User: The target is an actinomycete protein of the polyketide cyclase / dehydrase and lipid transport family: MVDSTWICARPAVVAAIVADPANWRRWWPELDLEADELRGDKGVRWTVRPTASGESGSMEIWLEPAFDGVVLHYFLRVDAAGDRPMQRRRQTRLTHFHRRRAKGTFWALADQLDPSRTARIGAPR

The starting binder is an antibody Fv: VH: QVQLVQSGAEVKKPGASVKVSCKASGYPFLATTMNWVRQAPRQGLEWMGMIIPSDGFSRYAQKFKDRVTMTRDTSTSTVYMELSSLRSEDTAVYYCARRSDPREGNEGILYWGQGTLVTVSS VL: DIVMTQTPLSLSVTPGQPASISCRSSESLLNSDGDTFLYWYLHKPGQPPQLLIYLASNRESGVPDRFSGSGSGTDFTLKISRVEAEDVGVYYCMQMLQGPPTFGGGTKVEIK

Co-folded model of the target and the binder:
Amino acid sequence: MVDSTWICARPAVVAAIVADPANWRRWWPELDLEADELRGDKGVRWTVRPTASGESGSMEIWLEPAFDGVVLHYFLRVDAAGDRPMQRRRQTRLTHFHRRRAKGTFWALADQLDPSRTARIGAPR
Amino acid sequence: QVQLVQSGAEVKKPGASVKVSCKASGYPFLATTMNWVRQAPRQGLEWMGMIIPSDGFSRYAQKFKDRVTMTRDTSTSTVYMELSSLRSEDTAVYYCARRSDPREGNEGILYWGQGTLVTVSS
Amino acid sequence: DIVMTQTPLSLSVTPGQPASISCRSSESLLNSDGDTFLYWYLHKPGQPPQLLIYLASNRESGVPDRFSGSGSGTDFTLKISRVEAEDVGVYYCMQMLQGPPTFGGGTKVEIK
Repeated sequence: MVDSTWICARPAVVAAIVADPANWRRWWPELDLEADELRGDKGVRWTVRPTASGESGSMEIWLEPAFDGVVLHYFLRVDAAGDRPMQRRRQTRLTHFHRRRAKGTFWALADQLDPSRTARIGAPR
Repeated sequence: QVQLVQSGAEVKKPGASVKVSCKASGYPFLATTMNWVRQAPRQGLEWMGMIIPSDGFSRYAQKFKDRVTMTRDTSTSTVYMELSSLRSEDTAVYYCARRSDPREGNEGILYWGQGTLVTVSS
Repeated sequence: DIVMTQTPLSLSVTPGQPASISCRSSESLLNSDGDTFLYWYLHKPGQPPQLLIYLASNRESGVPDRFSGSGSGTDFTLKISRVEAEDVGVYYCMQMLQGPPTFGGGTKVEIK
């Protein structure tokens, strides 16, 4: 699944936040994450190790500089661990869960870094 | 294959508006930003703005901010650029251009639409 | 905005001879991760712009090895070791370090 959020902050500020392991534990408490690559102002890449529910794969944040801010692109790919394919209904539920959490997490970050954000984009309060 | 297919050429009078479409295929539409760039006769390339397809957020170059609107339709994987209050100096070829996916490695603008000629004449 | 200045405005080159195009930015294009966000494009009439060089010195896939980019900080150069007829067009540098992305004014390359 993929998602993108514009954040009105300097790329280095956003990069420091997304590179902080304490934030990963708060944002993704159910994912077993190992950072594969710390890319400085460009973001972070992770391996998603198998969980108790059998999900594994990869995760990435890519930070695209844009005007007076940054576009945060979030990529998550998770599959069933081992040789067995994930059930379609379960895959759909997990995709919806992860997409909703990602948008909520990064909208909250955007609000934190730019308190006037919701007035500009017209998102409901 | 990544493809960006734009709407056809248009002829407009000064003061009118034009809306150019750009249909994307061959990649995840929500994964990267879409940019608009124009090239007027005997002038260079000029960046106009960008749109984030996932939430519709747009940013525009200062020169165009009062006259340009960028929108998207996620169900058809299409972005639109509308330029209002047209002037003769707005005669140009207008391109949609996709920024590279993170896995493509160049982090620039690699894929371009074929271009849409907009002619503004009295 | 970061201003990009290209020189020369035009070049007339005998086929098989080298060509060199300069680009200067009003601010350093070096990012904190060590990458330099400078790009070179070739634009031919009737075609979209073609990416030649990314991140100052890297040749895009499918671009002939006669094209090379160099430079750092604020001063950059595109070189064509042997100009061919298919190389005719307008060359642009572009920065993507800061928004908005900005292009140089262009350098027209012609064959004598």

Where does it sit?

Advisor: All structures and binding effects here are computed, not measured. The heavy chain lies across target strands bearing Ser4, Trp6, Trp62, Glu64, Val71 and Phe75. Both chains meet the target's loop residue Phe67, and acidic side chains from both surround its Lys42. Binder residues are marked heavy or light and numbered sequentially along each chain; unmarked residues are the target's.

User: Could heavy threonine 33 to arginine weaken the interaction?

Advisor: Yes, it likely weakens it. In CDR-H1, heavy Thr33 hydrogen-bonds to Glu64 and rests against Val71. Arginine may be too long for that space, though the variant has no reliable pose. The starting design remains the template, the best so far on which each variant is built.

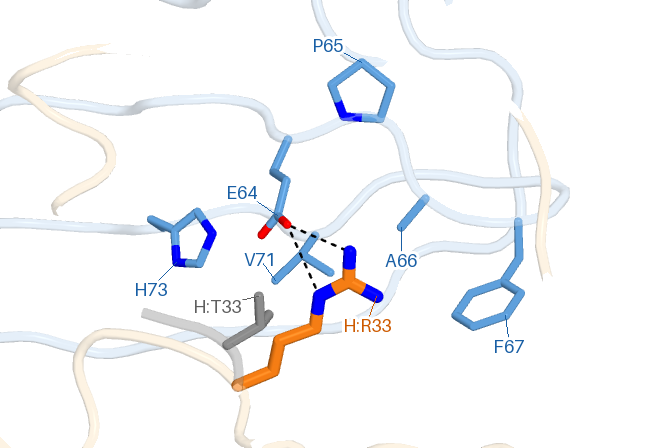
Heavy threonine 33 to arginine near Glu64 and Val71, with the old side chain gray, the new one orange and target residues blue. Each close-up shows one of several predicted models, with close polar atoms joined by dashes; some don't hold up in repeat predictions, and the text doesn't count them.

User: Would you expect heavy phenylalanine 57 to tryptophan to destabilise the complex?

Advisor: No, stability likely stays about the same. Heavy Phe57 in CDR-H2 lies against Trp6. Another aromatic might serve equally well, but its placement is uncertain. The template is unchanged.

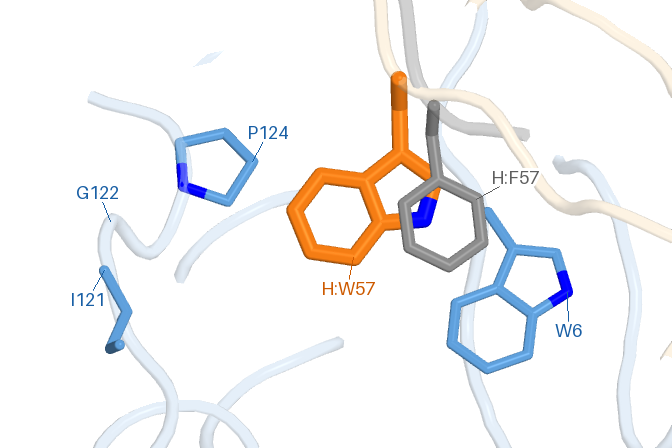
Heavy phenylalanine 57 to tryptophan near Trp6 and Pro124.

User: Does light proline 100 to tyrosine do anything to binding at all?

Advisor: Yes, it is predicted to weaken it. Light Pro100 in CDR-L3 sits against Phe67. Tyrosine cannot be placed with confidence, but it may crowd that ring or alter the binder's loop. Proline stays.

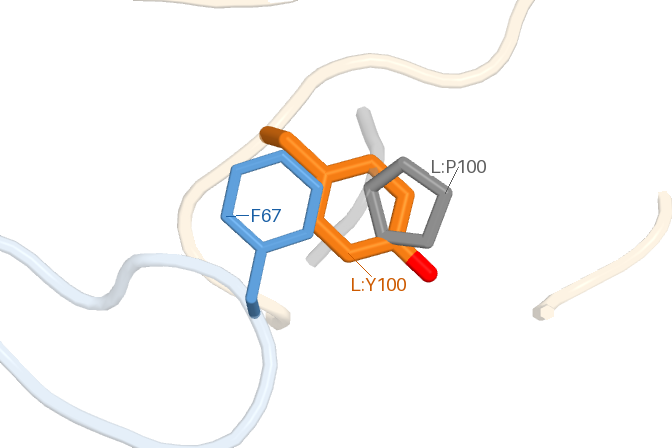
Light proline 100 to tyrosine beside Phe67, with the variant laid onto the template's pose.

User: Choose one label for heavy serine 54 to phenylalanine: beneficial, detrimental, or neutral.

Advisor: Detrimental, by prediction. Heavy Ser54 in CDR-H2 hydrogen-bonds to the backbone of Ser4. Phenylalanine lacks the hydroxyl and needs much more room, which could explain the loss, although no dependable pose confirms it. Serine stays.

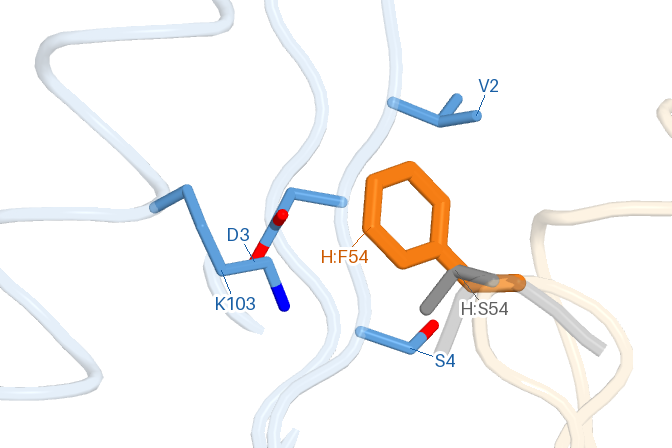
Heavy serine 54 to phenylalanine near Asp3, Ser4 and Lys103.

User: Describe the change in predicted affinity from heavy threonine 33 to histidine with heavy methionine 50 to valine.

Advisor: Predicted affinity falls, so neither is kept. Histidine may disturb the heavy Thr33 contacts with Glu64 and Val71, while valine may not reach Phe67 as heavy Met50 does from CDR-H2. The geometry is uncertain, and the two effects cannot be separated.

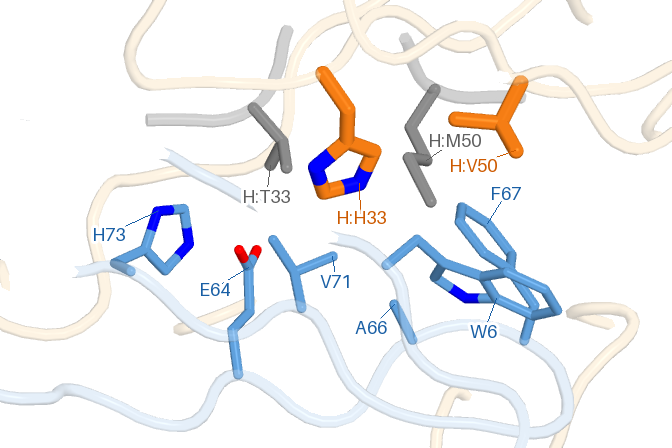
Heavy threonine 33 to histidine and heavy methionine 50 to valine near Glu64, Phe67 and Val71.

User: Could heavy leucine 30 to glycine weaken the interaction?

Advisor: Unlikely; it is expected to stay similar. Either residue at this CDR-H1 position only grazes Val2 and Ser4, so the side chain probably contributes little. Heavy Arg103 picks up a contact with Phe75, but the template stays as it is.

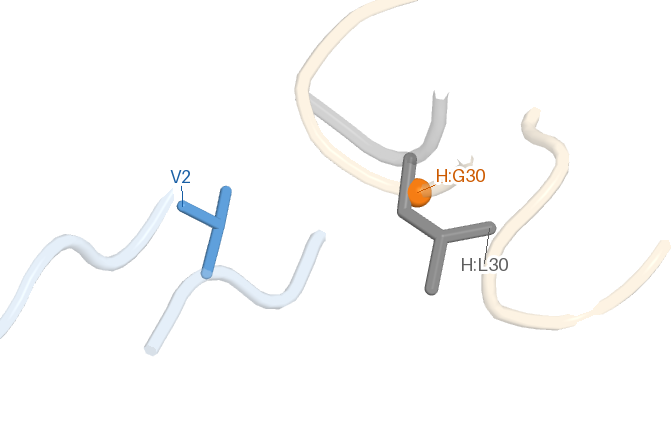
Heavy leucine 30 to glycine beside Val2.

User: Would you expect heavy glutamate 107 to phenylalanine to destabilise the complex?

Advisor: No, the complex is likely stabilised. The CDR-H3 glutamate forms salt bridges with Arg39 and Lys42, whereas phenylalanine lies against Glu64 and Pro65. Elsewhere, heavy Ser54 gains hydrogen bonds to Asp3 and Lys103, and heavy Asp55 to Trp107. Losses include the heavy Thr33 hydrogen bond to Glu64 and the light Asp33 salt bridge to Lys42. Charges pay a price for leaving water, so covering surface with a ring may be worth more here. This becomes the template.

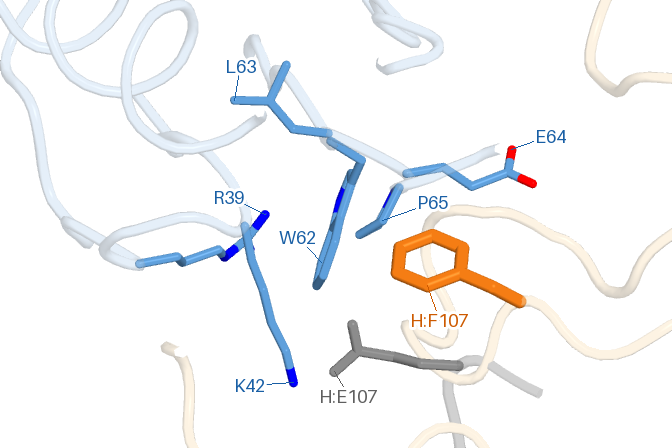
Heavy glutamate 107 to phenylalanine among Arg39, Lys42, Glu64 and Pro65.

User: Does light phenylalanine 37 to tyrosine do anything to binding?

Advisor: Yes, it strengthens predicted binding. This CDR-L1 ring now rests on Pro65, and tyrosine keeps that contact while adding a hydrogen bond to Lys42. That lysine also gains a bond to the heavy Gly105 backbone and recovers its salt bridge with light Asp33, suggesting a better organised polar cluster. The edit joins the template.

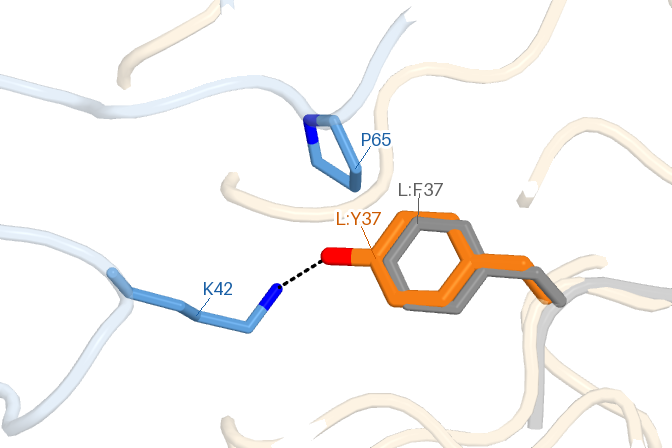
Light phenylalanine 37 to tyrosine beside Lys42 and Pro65.

User: Choose one label for light leucine 55 to glutamine with light glycine 99 to tyrosine: beneficial, detrimental, or neutral.

Advisor: Detrimental, by a large predicted margin. Light Leu55 in CDR-L2 only brushes Lys42, and glutamine makes no lasting contact. In CDR-L3, light Tyr99 hydrogen-bonds to Glu64 and presses on Ala66 and Phe67, which glycine hardly reaches. However, heavy Phe107 loses Leu63 and Pro65. The new ring may displace more valuable packing, though either edit could be responsible. Neither is kept.

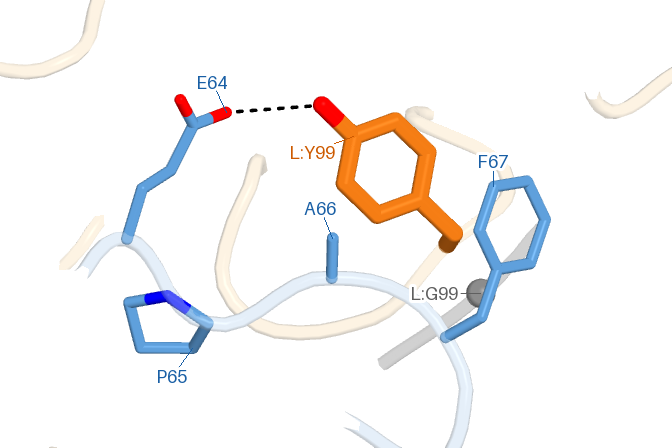
Light glycine 99 to tyrosine near Glu64, Ala66 and Phe67.

User: How does predicted affinity change with light leucine 97 to tyrosine?

Advisor: It holds about steady. Light Leu97 in CDR-L3 sits against Pro65, which tyrosine only skims. A backbone hydrogen bond appears between light Gly99 and Phe67, while heavy Met50 loses Phe67, so the changes may cancel. Leucine stays in the template.

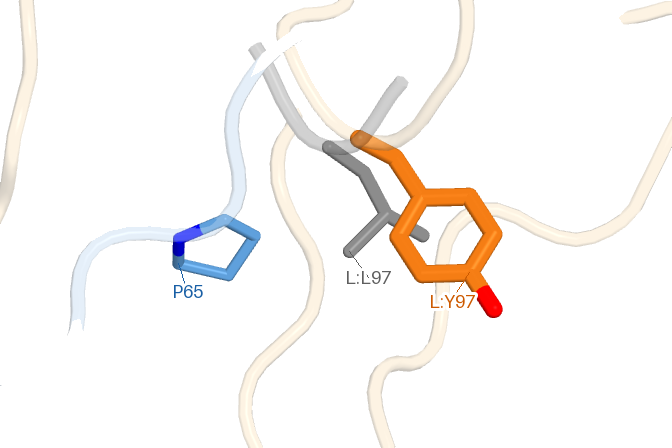
Light leucine 97 to tyrosine beside Pro65.

User: Could light proline 100 to tryptophan weaken the interaction?

Advisor: Yes, that is the prediction. Tryptophan still meets Phe67, but despite some new contacts elsewhere, heavy Phe107 loses Pro65 and heavy Asp55 loses its salt bridge to Lys103. Together with the tyrosine variant at this position, that suggests compact proline fits better than a large aromatic. Proline stays.

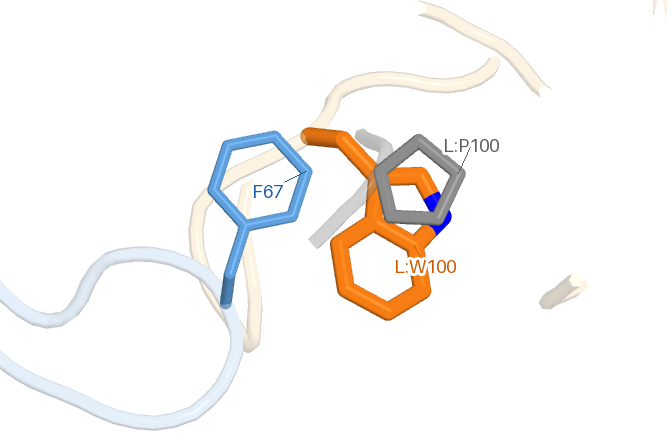
Light proline 100 to tryptophan beside Phe67.

User: Would you expect heavy proline 102 to histidine to destabilise the complex?

Advisor: Yes, it is likely destabilised severely. Heavy Pro102 in CDR-H3 nestles against His73 and Phe75. Histidine contacts Trp62 and Phe75 and hydrogen-bonds to Glu60, but heavy Arg103 loses Glu60 and Trp62, and heavy Gly105 loses Lys42. Proline's rigidity may hold the loop in place for these neighbours. The template keeps it.

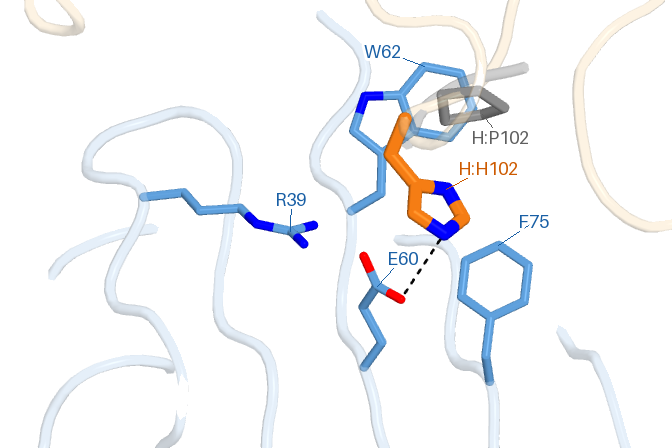
Heavy proline 102 to histidine near Glu60, Trp62 and Phe75, with the old binder laid onto the new pose.

User: Does heavy arginine 103 to glycine do anything to binding?

Advisor: Yes, predicted binding weakens greatly. This CDR-H3 arginine stretches across Glu60, Trp62 and Phe75, while glycine scarcely reaches Trp62. Light Asp33 and light Tyr37 also lose their bonds to Lys42, and light Leu97 loses Pro65. Uncovering the aromatic patch and loosening the loop probably both matter. Arginine stays.

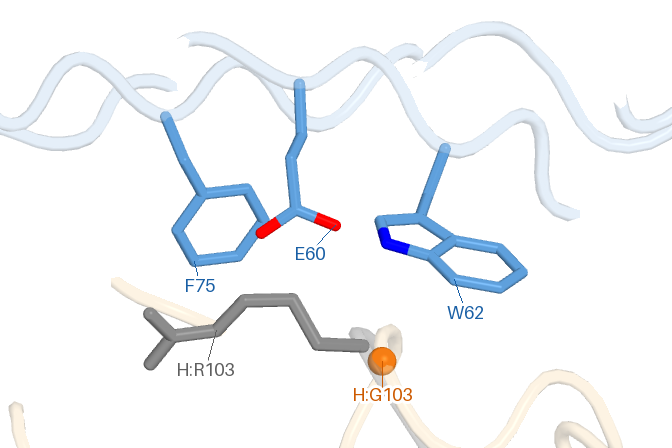
Heavy arginine 103 to glycine beside Glu60, Trp62 and Phe75.

User: Choose one label for light methionine 96 to lysine with light leucine 97 to proline: beneficial, detrimental, or neutral.

Advisor: Beneficial, as modelled. Light Met96 in CDR-L3 has only a faint contact with Pro65, whereas lysine forms a salt bridge with Glu64. Light Pro97 keeps the packing against Pro65 and adds a backbone-to-backbone hydrogen bond with Phe67. These gains seem to outweigh contacts that CDR-L1 loses at Asp41 and Lys42, though neither edit can be credited alone. Both enter the template.

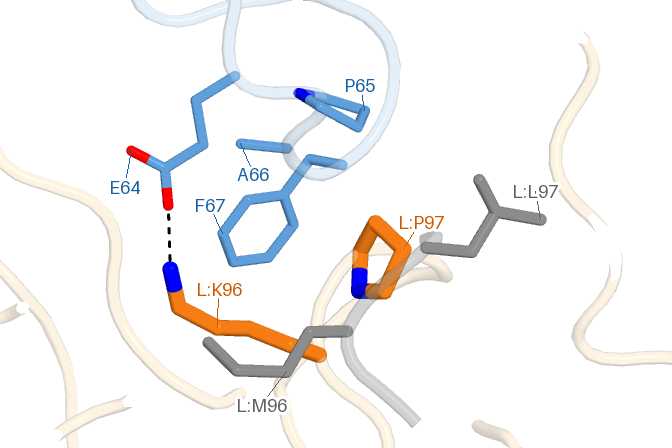
Light methionine 96 to lysine and light leucine 97 to proline near Glu64, Pro65 and Phe67.

User: Describe the change in predicted affinity from heavy aspartate 55 to glutamate.

Advisor: Predicted affinity holds roughly steady. Either acid at this CDR-H2 position pairs with Lys103 and hydrogen-bonds to Trp107. The longer one trades packing against those helix residues for contact with Thr5 and a bond to the Trp6 backbone, apparently an even exchange. Aspartate stays.

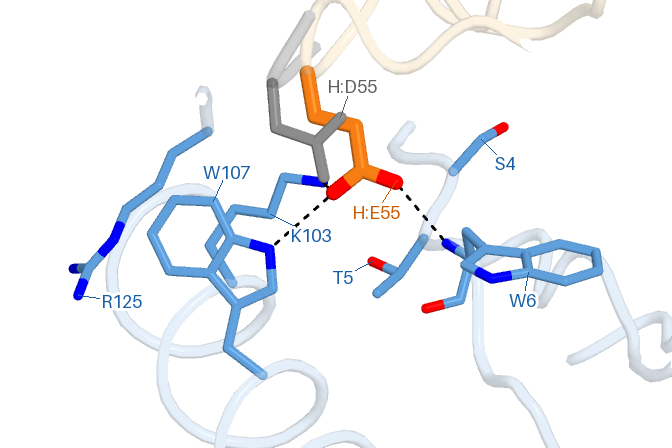
Heavy aspartate 55 to glutamate among Thr5, Trp6, Lys103 and Trp107.

User: Could heavy arginine 99 to threonine weaken the interaction?

Advisor: Unlikely; it is expected to strengthen it. Heavy Arg99 in CDR-H3 forms a salt bridge with Glu64 and a hydrogen bond to His73, while threonine hardly contacts Glu64. Heavy Ser54 settles against Asp3 and Ser4, and heavy Asp55 gains Thr5 but loses Lys103. These contacts do not clearly explain the gain. With light Lys96 already pairing with Glu64, a second bulky cation may cost more than it returns. Threonine joins the template.

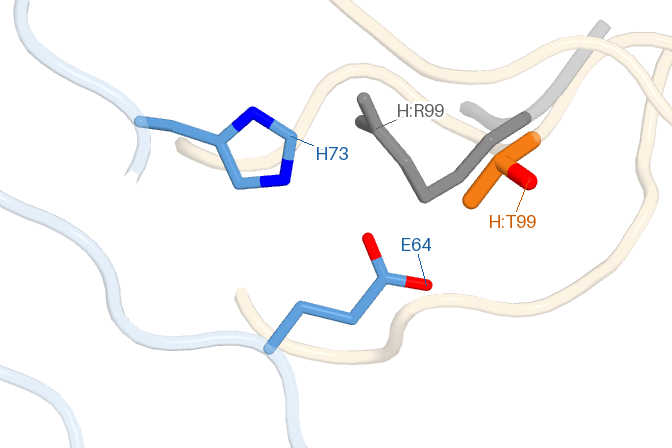
Heavy arginine 99 to threonine near Glu64 and His73.

User: Would you expect heavy threonine 33 to leucine to destabilise the complex?

Advisor: No, stability likely stays much the same. In this template heavy Thr33 rests on Val71 and has no Glu64 hydrogen bond to lose. Leucine adds contact with His73, perhaps offset by heavy Asp55 losing Thr5 and Trp6 and heavy Phe107 losing Leu63. Threonine stays.

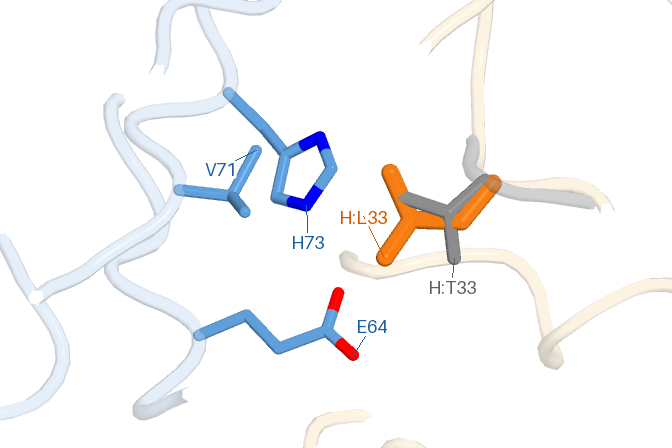
Heavy threonine 33 to leucine near Glu64, Val71 and His73.

User: Which design comes out best overall?

Advisor: The current template, which is predicted to bind far better than the start. Its heavy chain carries glutamate 107 to phenylalanine and arginine 99 to threonine. Its light chain carries phenylalanine 37 to tyrosine, methionine 96 to lysine and leucine 97 to proline.

Its sequence is: VH: QVQLVQSGAEVKKPGASVKVSCKASGYPFLATTMNWVRQAPRQGLEWMGMIIPSDGFSRYAQKFKDRVTMTRDTSTSTVYMELSSLRSEDTAVYYCARTSDPREGNFGILYWGQGTLVTVSS VL: DIVMTQTPLSLSVTPGQPASISCRSSESLLNSDGDTYLYWYLHKPGQPPQLLIYLASNRESGVPDRFSGSGSGTDFTLKISRVEAEDVGVYYCMQKPQGPPTFGGGTKVEIK

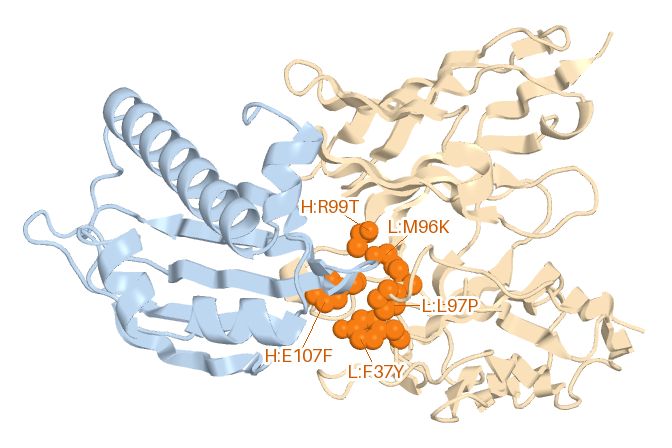
The whole final complex, with the target pale blue, the binder pale orange and side chains that differ from the start as orange spheres.

User: What does this target want from a binder?

Advisor: The predictions favor close coverage of the target's stretch from Glu60 to Phe67. Heavy Pro102 and heavy Arg103 supply a rigid ring and a long side chain over Trp62 and Phe75, and the replacement tried at each is very costly. Pro65 suits an aromatic at heavy 107 and tyrosine at light 37, although that tyrosine's bond to Lys42 is absent from the final structure. Light Lys96 and light Pro97, favored as a pair, give Glu64 a positive partner and Phe67 a backbone hydrogen bond. With them present, threonine is preferred to arginine at heavy 99.

In CDR-H2, the predictions favor a small hydrogen-bonding residue at heavy 54, and accept either acid at heavy 55 and phenylalanine or tryptophan at heavy 57. They argue against large aromatics at heavy 54 and light 100, and against arginine at heavy 33, where leucine is tolerated in the final template. Tyrosine at light 99 is also suspect, though it appears only in a pair. Adding a contact does not guarantee a predicted gain, especially when it pulls CDR-H3 out of its packing against the target.